Designing a nanobody against a cation transporter dimerization domain

A surface made largely of charged and polar side chains poses a chemical problem: water already satisfies these groups, and a binder must repay the cost of displacing it. The target here, a cation transporter dimerization domain-containing protein from an unclassified Pseudoalteromonas, presents such a surface. Acids and bases alternate along a helix, which leads through a loop into a strand. All structures and binding effects described here come from computation, not from measurement.

The target sequence, which may be one domain of the protein: APHKETQERIKQSLNEFPEVNGIHHMHFWSLDGERHVLTAHLELSDNFDVKELIKLKQEVAAKLSSYHLSHTTIEFEFLNENCRDEAE

The starting nanobody (VHH), 124 residues long: QVQLVESGGSLVQPGGSLRLSCAASGRTSSLSDMGWFRQAPGKEREFVAAIDLSYGFTNYADSAKGRFTLSRDNTKNTVYLQMNSLKPDDTAVYYCAALRKDRSSTKARAYAYWGQGTQVTVSS

Predicted starting complex, target first:
């Protein structure tokens, strides 16, 4: 899709959160040339409690609202979770 | 099994320019981004710039914007940091770093591979 620049802007926006160590498995595509879907895993910098996670989820949704996405799926990865792609 | 080797660090006068290089070897197809961090004495390692090895998009820290340019060679195994208008505040050890495939970050903790560092000193 011709939206690689938008994908990059989204990456930069998400990486600005101090709670986010990094973005993993980000996919951004068009369903029909007008509607866009974003999926991404956010690696968290700490083991935040439920109240903090709800707040972060709301802040992330607010940040992403300016990109006019029809569907967004954000998964949080916690500090003690194994990353399957880190094997040698 | 990725090795990163920096070069190009030197002593330069304020206002001068310097070009750093970082060559990656080993399983470089496993990398998504390469970039640079720096660490001044008594400070934490800070993000400077990174380039997406697949598409060439760059991301710069605010302190680097307008003065530093990150680029890559045709093989995509070597990246260059062109530093212009250098200031004493740019004095630091500069580290090349790389992310594993399918990742994006401006945080040092997320970077899997690191060079040994190259000293940049800006002083008259």
């Amino acid at each position: 899709a011709p939206h690689k620049e938008t994908q990059e802007r989204i990456k930069q926006s998400l990486n600005e959160f101090p709670e986010v160590n990094g973005i993993h498995h980000m996919h951004f595509w068009s369903l029909d040339g007008e509607r866009h879907v974003l999926t991404a895993h956010l690696e968290l910098s700490d083991n935040f409690d439920v109240k903090e996670l709800i707040k972060l989820k709301q802040e992330v949704a607010a940040k992403l609202s300016s990109y006019h996405l029809s569907h967004t799926t954000i998964e949080f990865e916690f500090l003690n979770e194994n990353c399957r792609d880190e094997a040698e | 099994q990725v090795q990163l080797v920096e070069s190009g660090g030197s002593l330069v006068q304020p206002g001068g320019s310097l070009r750093l290089s970082c060559a990656a070897s080993g399983r470089t197809s496993s990398l998504s981004d390469m970039g640079w961090f720096r660490q001044a004495p008594g400070k934490e390692r800070e993000f400077v710039a990174a380039i997406d090895l697949s598409y060439g998009f760059t991301n710069y820290a605010d302190s680097a914007k307008g003065r530093f340019t990150l680029s890559r060679d045709n093989t995509k195994n070597t990246v260059y940091l062109q530093m212009n208008s250098l200031k004493p505040d740019d004095t630091a050890v500069y580290y090349c770093a790389a992310l594993r495939k399918d990742r994006s970050s401006t945080k040092a903790r997320a970077y899997a591979y690191w060079g040994q560092g190259t000293q940049v000193t800006v002083s008259s």

Residues are numbered sequentially along each chain, without an antibody numbering scheme, and every substitution is in the binder. On the target, Lys4, Glu8, Lys11, Gln12 and Asn15 are helical, Phe17, Pro18 and Val20 lie in the loop, and Asn21 to His24 form the strand, followed by His25.

In the starting model, the binder's CDR2 loop meets the helix through Tyr55, Phe57 and Asn59, with its Asp52 near the like charge of target Glu8. Its CDR3 loop, including Arg103, Ser104, Ser105 and Lys107, reaches the end of the helix, the loop, the strand and target Glu86. This design is the first running best.

1. The mutant p.Asn59Lys/p.Asp102Tyr is strongly disfavored by the calculation. Beforehand, Asn59 in CDR2 rests against target Gln12, and Asp102 in CDR3 only grazes target Ile23, His24 and His25. The mutant has no reliable docked position, so its contacts cannot be read. Either the added charge or the bulky ring could be responsible, and the starting design is kept.

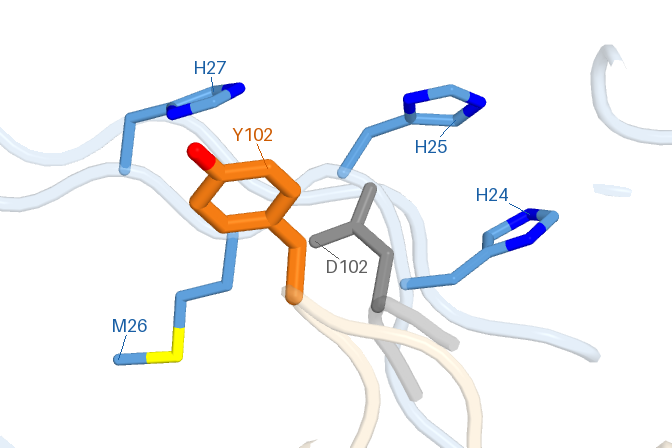
The p.Asp102Tyr substitution beside target His24, His25, Met26 and His27, with the old side chain gray, the new one orange and target residues blue. Here and below, any dashes link polar atoms that lie close in one sampled model; the text counts only contacts that most of the models share.

2. With p.Arg100Leu/p.Ser104Asp, both in CDR3, predicted affinity falls steeply. Arg100 has only marginal contact with target Glu86, but Ser104 hydrogen-bonds to target Asn15 and lies against Ile23, pairing with its backbone. The model cannot place the mutant with confidence. A carboxylate may be costly to bury beside an isoleucine, although the loss of arginine could matter as much.

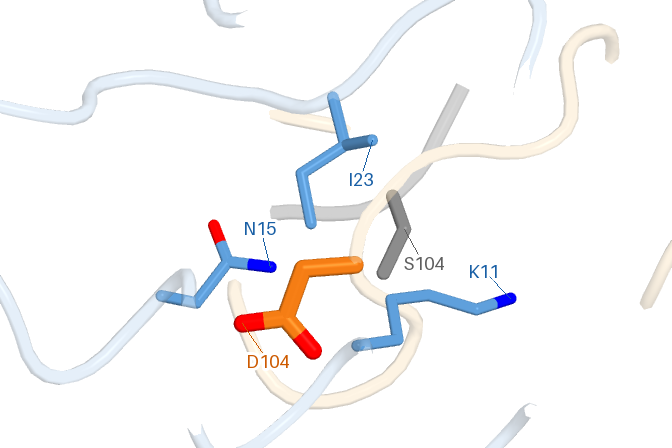
The p.Ser104Asp substitution with target Lys11, Asn15 and Ile23.

3. The mutant p.Thr58Asp/p.Arg100Val is far less likely to bind, by the model. Thr58 in CDR2 scarcely reaches target Gln12, and Arg100 is similarly peripheral, yet no dependable complex emerges. The contacts do not explain this. Arg100 has now been replaced in two poor mutants and may help to shape CDR3.

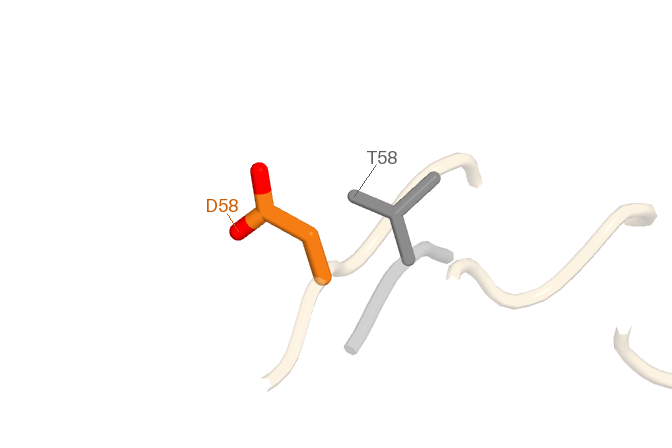
The p.Thr58Asp substitution, with no target residue near enough to be drawn.

4. For p.Tyr55Asp/p.Thr106Ser, computed binding is essentially unchanged. Tyr55 leans on target Lys4 and hydrogen-bonds to it, whereas Asp55 forms a salt bridge with that lysine but sits near the acidic target Glu8. Binder Phe57 loses contact with target Glu5, and binder Asn59 with Gln12. In CDR3, serine brushes target Asn15 just as threonine does. Gains and losses appear to cancel, and the starting design stays.

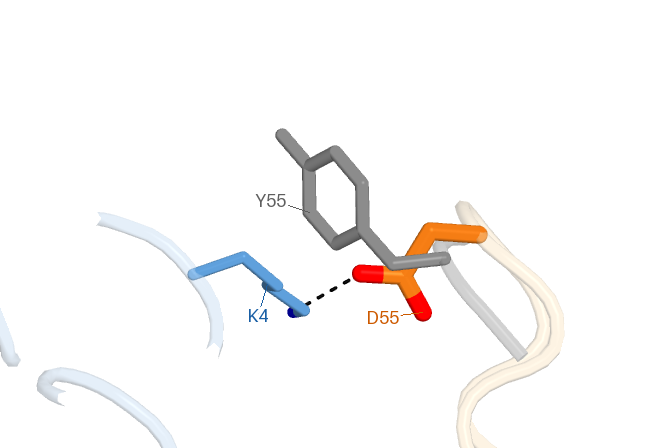
The p.Tyr55Asp substitution with target Lys4.

5. Computed binding goes down sharply with p.Arg100Asp/p.Lys107Arg, and no convincing pose remains. Lys107 in CDR3 lies against target Asn21 and donates hydrogen bonds to the backbone of Asn15, Phe17 and Val20. A compact ammonium group suits such a cluster of carbonyls, and arginine's flat guanidinium may not fit despite its equal charge. The charge reversal at binder position 100 is another possible cause.

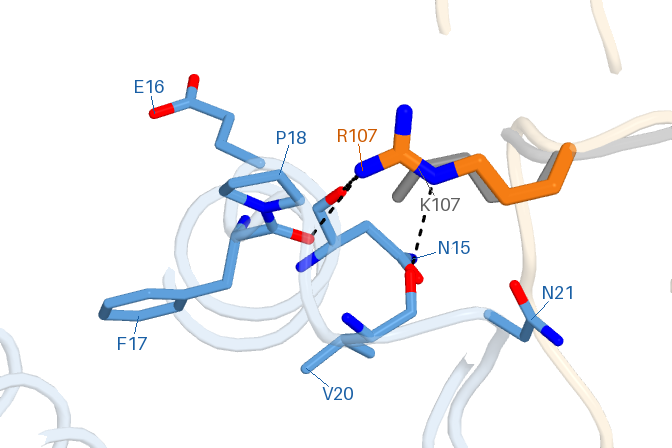
The p.Lys107Arg substitution with target Asn15, Glu16, Phe17, Pro18, Val20 and Asn21.

6. The calculation heavily disfavors p.Tyr55Lys/p.Arg103Tyr. Lys55 gives up the tyrosine's contacts with target Lys4 and finds no stable replacement, plausibly because like charges repel. Binder Phe57 also leaves target Glu5. In CDR3, Tyr103 exchanges arginine's salt bridge to target Glu86 for packing against Gly22, His24 and Glu43 and a hydrogen bond to Glu43. These new contacts do not rescue the pair.

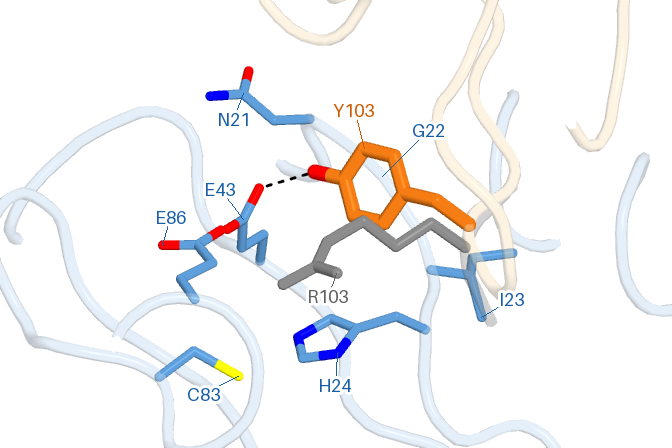
The p.Arg103Tyr substitution with target Asn21 to His24, Glu43, Cys83 and Glu86.

7. With p.Lys107Thr/p.Arg109Asn, predicted affinity drops a long way, and the docking becomes uncertain. Threonine is probably too short to reach the target carbonyls that Lys107 engages, and it lacks the charge. Arg109, also in CDR3, merely skims target Asn21 and Ser45, so the lysine is the likelier loss.

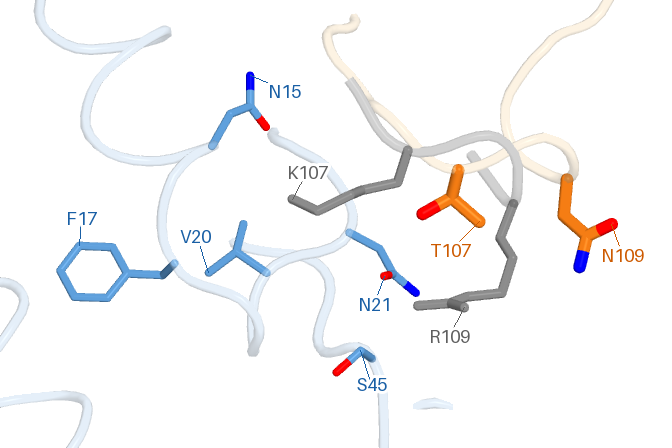
The p.Lys107Thr/p.Arg109Asn substitutions with target Asn15, Phe17, Val20, Asn21 and Ser45.

8. The mutant p.Ser104Tyr/p.Arg109Thr is favored by the calculation. Tyr104 keeps the backbone pairing with target Ile23 and, in place of serine's hydrogen bond to Asn15, spreads its ring over Lys11, Gln12 and Asn15. Polar side chains have hydrocarbon stems, which can offer a ring useful packing. Thr109 hydrogen-bonds to target Asn21, and binder Thr106 now bonds to Asn15, while binder Asn59 slips off Gln12. Either substitution may contribute, and both enter the new running best.

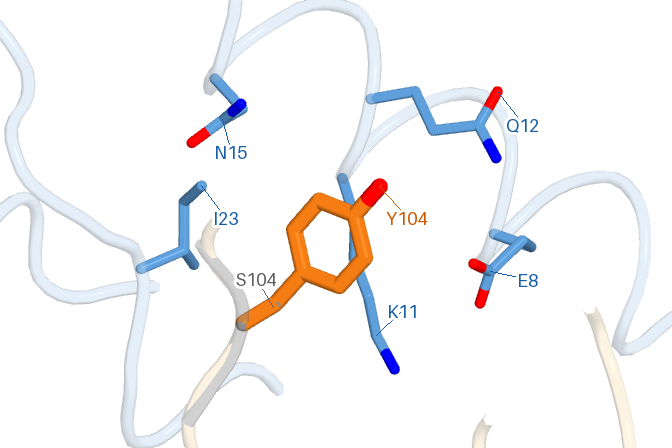
The p.Ser104Tyr substitution with target Glu8, Lys11, Gln12, Asn15 and Ile23.

9. By the model, p.Phe57Lys/p.Lys107Trp is much less likely to bind than the new running best, and it has no trustworthy pose. Phe57 had covered target Lys4, Glu5 and Glu8, a broad contact that a flexible lysine may not reproduce. Tryptophan at 107 is bulky and has no ammonium group to offer the backbone of the target loop. Both ends of the interface are disturbed together.

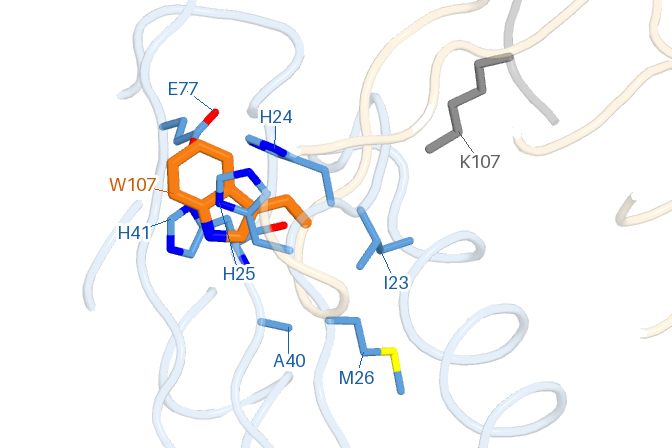
The p.Lys107Trp substitution, with the mutant laid onto the earlier design's pose, shown with target Ile23 to Met26, Ala40, His41 and Glu77.

10. Predicted affinity falls markedly for p.Tyr104Val/p.Thr106Ala, which the model cannot dock reliably. Valine probably cannot span target Lys11, Gln12 and Asn15 as tyrosine does, and alanine lacks the hydroxyl that Thr106 offers to Asn15. Both substitutions trim side chains at the same end of the helix, so their effects cannot be separated.

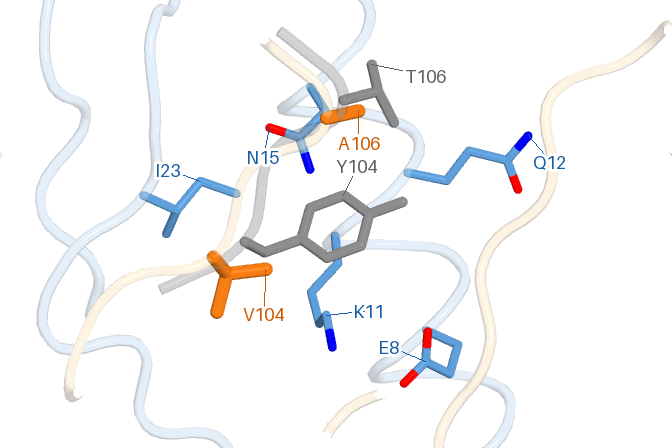
The p.Tyr104Val/p.Thr106Ala substitutions with target Glu8, Lys11, Gln12, Asn15 and Ile23.

11. The pair p.Arg103Lys/p.Lys107His sends computed binding far down and leaves the pose unresolved. In the running best, Arg103 lies against target His24 and forms a salt bridge with Glu43. Lysine at least preserves that charge, whereas histidine at 107 is shorter than lysine and mostly neutral. Suspicion again falls on the lost bonds to the target loop.

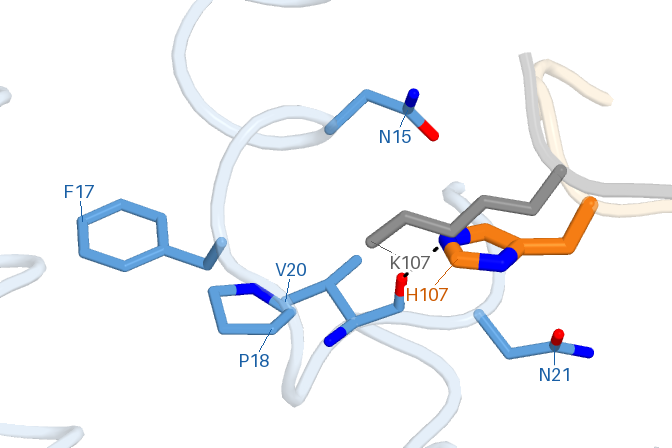
The p.Lys107His substitution with target Asn15, Phe17, Pro18, Val20 and Asn21.

12. The mutant p.Tyr55Lys/p.Asp102Thr is disfavored by the calculation. Asp102 pairs backbone to backbone with target His25 in the running best, and Thr102 preserves this bond while adding packing. Lys55 again finds no lasting partner, and binder Phe57 loses target Glu5. Although binder Asp52 is no longer close to target Glu8, that relief does not compensate. A positive charge facing target Lys4 is the more plausible liability.

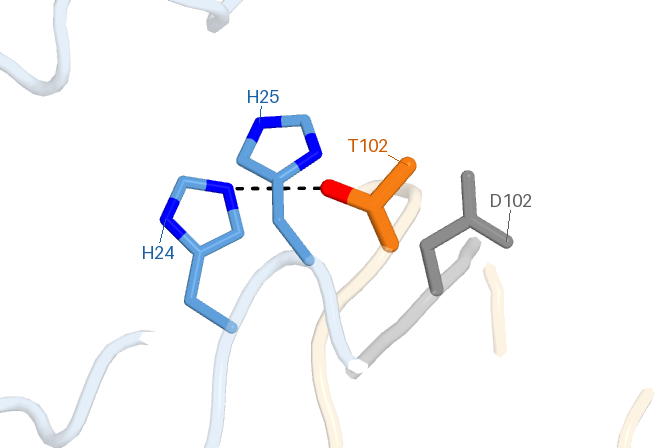
The p.Asp102Thr substitution with target His24 and His25.

13. With p.Tyr55Asp/p.Arg103Val, predicted affinity rises. Asp55 replaces the tyrosine's contacts with a salt bridge to target Lys4, this time without crowding Glu8. Val103 surrenders the salt bridge to target Glu43 but still packs against His24. Binder Asp102 and Lys107 settle against target His25 and Asn15, respectively, while Phe57 loses Glu5. A compact side chain may let CDR3 seat more closely, though neither substitution is tested alone. This mutant becomes the running best.

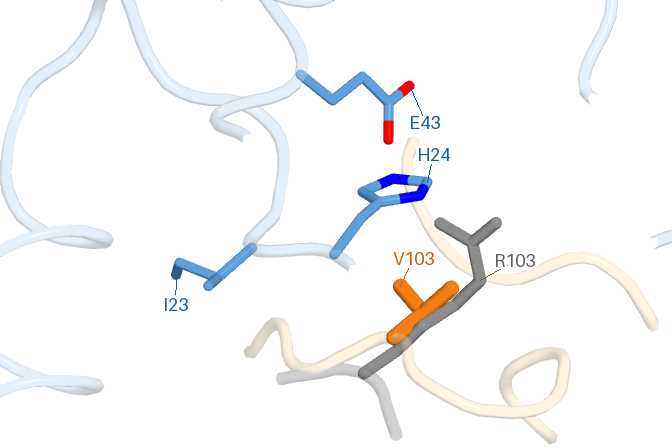
The p.Arg103Val substitution with target Ile23, His24 and Glu43.

14. Computed binding goes down greatly with p.Thr106Ile/p.Ala110Gln. Ile106 loses threonine's hydrogen bonds to target Asn15. Gln110 in CDR3 extends alanine's contact with target Asn21 to Gly22 and bonds to His24 and Glu43. Elsewhere, binder Asp55 keeps touching target Lys4 but loses the salt bridge and nears Glu8, while binder Asp52 pairs with Lys11. Binder Tyr104 and Asp102 lose their packing on Asn15 and His25. The new bonds seem to come at the price of a shifted interface.

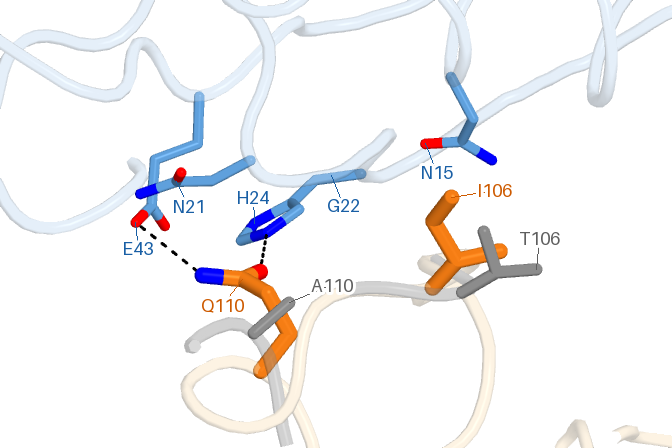
The p.Thr106Ile/p.Ala110Gln substitutions with target Asn15, Asn21, Gly22, His24 and Glu43.

15. The mutant p.Arg100Asp/p.Val103Tyr is less likely to bind, by the model. Asp100 loses arginine's faint contact with target Glu86. Tyr103 covers more than valine does, touching target Gly22, Ile23 and His24 and hydrogen-bonding to Glu43, but binder Asp102 no longer packs against His25. As in mutant 6, the extra contacts of Tyr103 accompany a poorer prediction, although each time a doubtful second substitution is present.

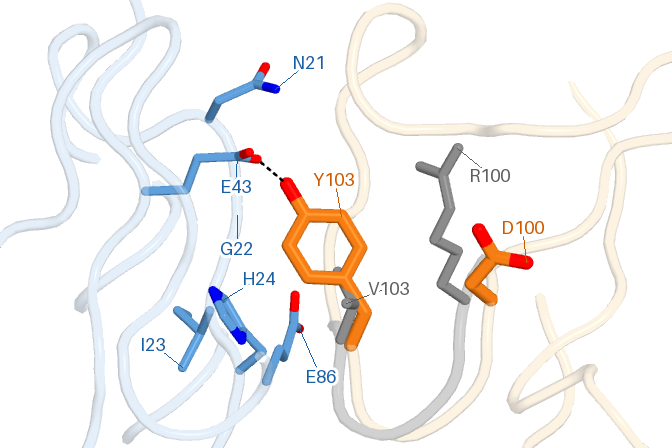
The p.Arg100Asp/p.Val103Tyr substitutions with target Asn21 to His24, Glu43 and Glu86.

16. The calculation strongly disfavors p.Arg100Asn/p.Tyr104Trp. Asn100 only brushes target Glu88, as arginine did Glu86. Tyr104 in the running best lies on target Lys11, Asn15 and Ile23, and Trp104 lies on Lys11, Gln12 and Asn15, retaining the backbone bond to Ile23. However, binder Asp102 loses its backbone pairing with target His25, and binder Lys107 its packing on Asn15. One of the substitutions may distort CDR3.

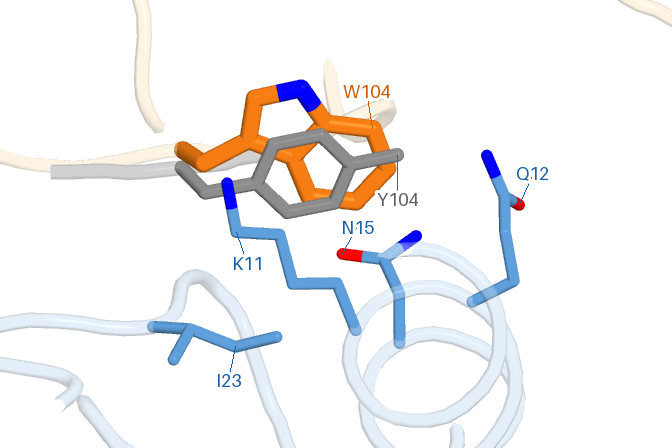
The p.Tyr104Trp substitution with target Lys11, Gln12, Asn15 and Ile23.

17. For p.Tyr104Trp/p.Thr106Arg, computed binding goes up. The larger ring now spans target Lys11, Gln12, Asn15 and Ile23, with the backbone bond to Ile23 intact. Arg106 loses threonine's side-chain bond to target Asn15 but keeps the one made by its backbone, and binder Asp102 loses packing on His25. Since mutant 16 also contains Trp104, either Asn100 is harmful there or Arg106 is helpful here, or both. The pair is carried forward as the running best.

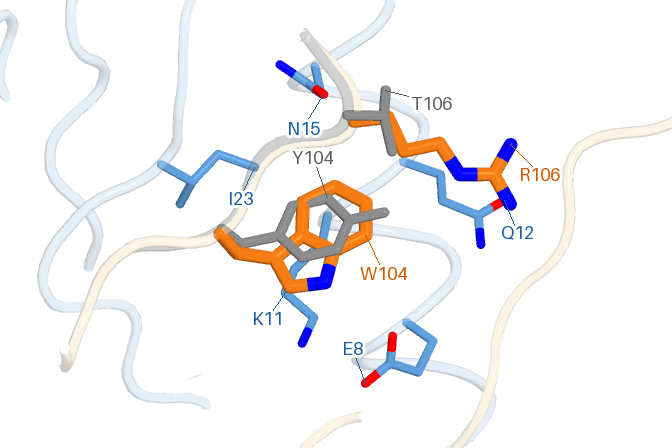
The p.Tyr104Trp/p.Thr106Arg substitutions with target Glu8, Lys11, Gln12, Asn15 and Ile23.

18. Predicted affinity holds about level with p.Asn59Arg/p.Asp102Ser. Position 59 trades a glancing contact with target Gln12 for one with Glu8. Ser102 keeps the backbone bond to target His25 and adds packing. Further hydrogen bonds link binder Trp104 to Glu8, Arg106 to Gln12 and the Thr109 backbone to Asn21. They bring no clear gain, perhaps because they only replace bonds to water, and the running best is unchanged.

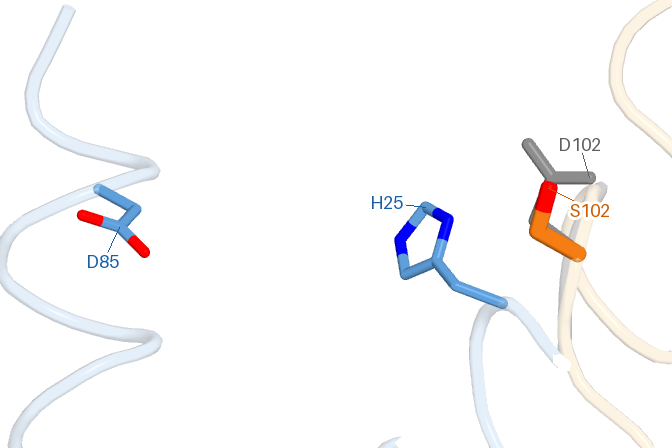
The p.Asp102Ser substitution with target His25 and Asp85.

19. With p.Phe57Tyr/p.Asp102Ile, the design is much less likely to bind, by the model. Tyr57 lies on target Lys4 and Glu8 just as phenylalanine does. Ile102 touches target His25 but loses the backbone pairing, and binder Lys107 no longer rests on Asn21. Binder Asp52 moves away from target Glu8, to no net benefit. A bulky hydrophobic residue at 102 may misalign CDR3, which would also fit mutant 1.

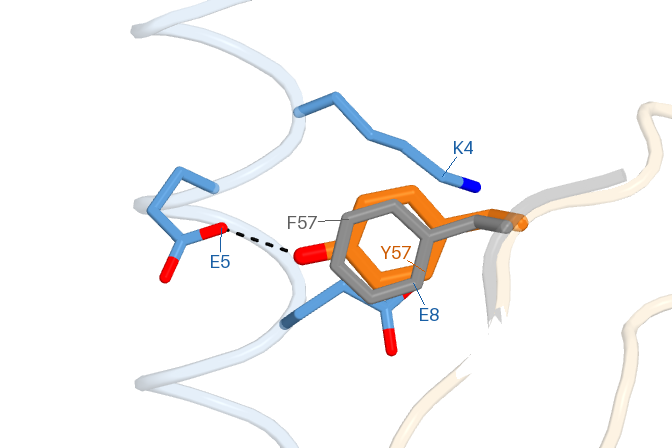
The p.Phe57Tyr substitution with target Lys4, Glu5 and Glu8.

The best design overall is mutant 17, which differs from the start by p.Tyr55Asp/p.Arg103Val/p.Ser104Trp/p.Thr106Arg/p.Arg109Thr. Its predicted binding is far better than that of the starting design, and its interface is modelled with confidence.

The final sequence: QVQLVESGGSLVQPGGSLRLSCAASGRTSSLSDMGWFRQAPGKEREFVAAIDLSDGFTNYADSAKGRFTLSRDNTKNTVYLQMNSLKPDDTAVYYCAALRKDVWSRKATAYAYWGQGTQVTVSS

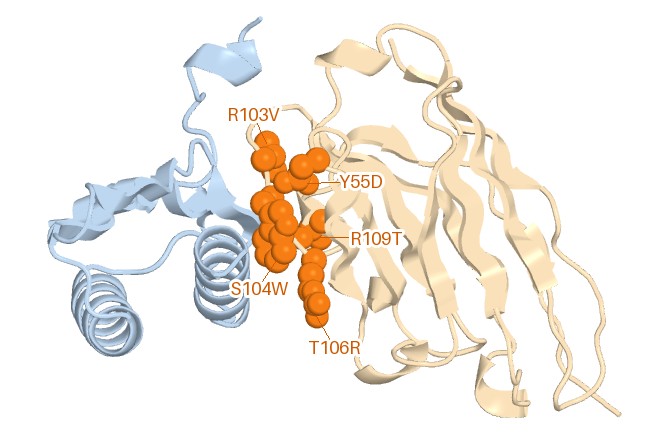
The whole final complex, with the target pale blue, the binder pale orange and side chains that differ from the start as orange spheres.

Because the substitutions come in pairs, the preferences of single positions are inferences. The predictions favor a CDR3 that pairs with the target backbone, at His25 through binder position 102 and at Ile23 through position 104. They favor a large aromatic ring at 104 to cover target Lys11, Gln12, Asn15 and Ile23, a compact valine at 103 against His24, and a small polar residue at 102. Lys107 supplies the ammonium group for the backbone of target Asn15, Phe17 and Val20. Around target Asn15 and Asn21, the favored binder residues are Ser105, a polar residue at 106 that keeps its backbone bond, Thr109 and the small Ala110. In CDR2, Phe57 covers target Lys4 and Glu8, and Asp52 and Asp55 both form salt bridges with Lys4, although Asp52 remains near the like charge of Glu8.

The predictions argue against lysine at binder position 55, bulky hydrophobic residues at 102, and aspartate or valine at 104. They also argue against replacing Lys107 or Arg100: every mutant that does so is disfavored, even though Arg100 hardly touches the target. On this polar surface, the calculation tends to favor added contacts only when the backbone hydrogen bonds of CDR3 stay in place.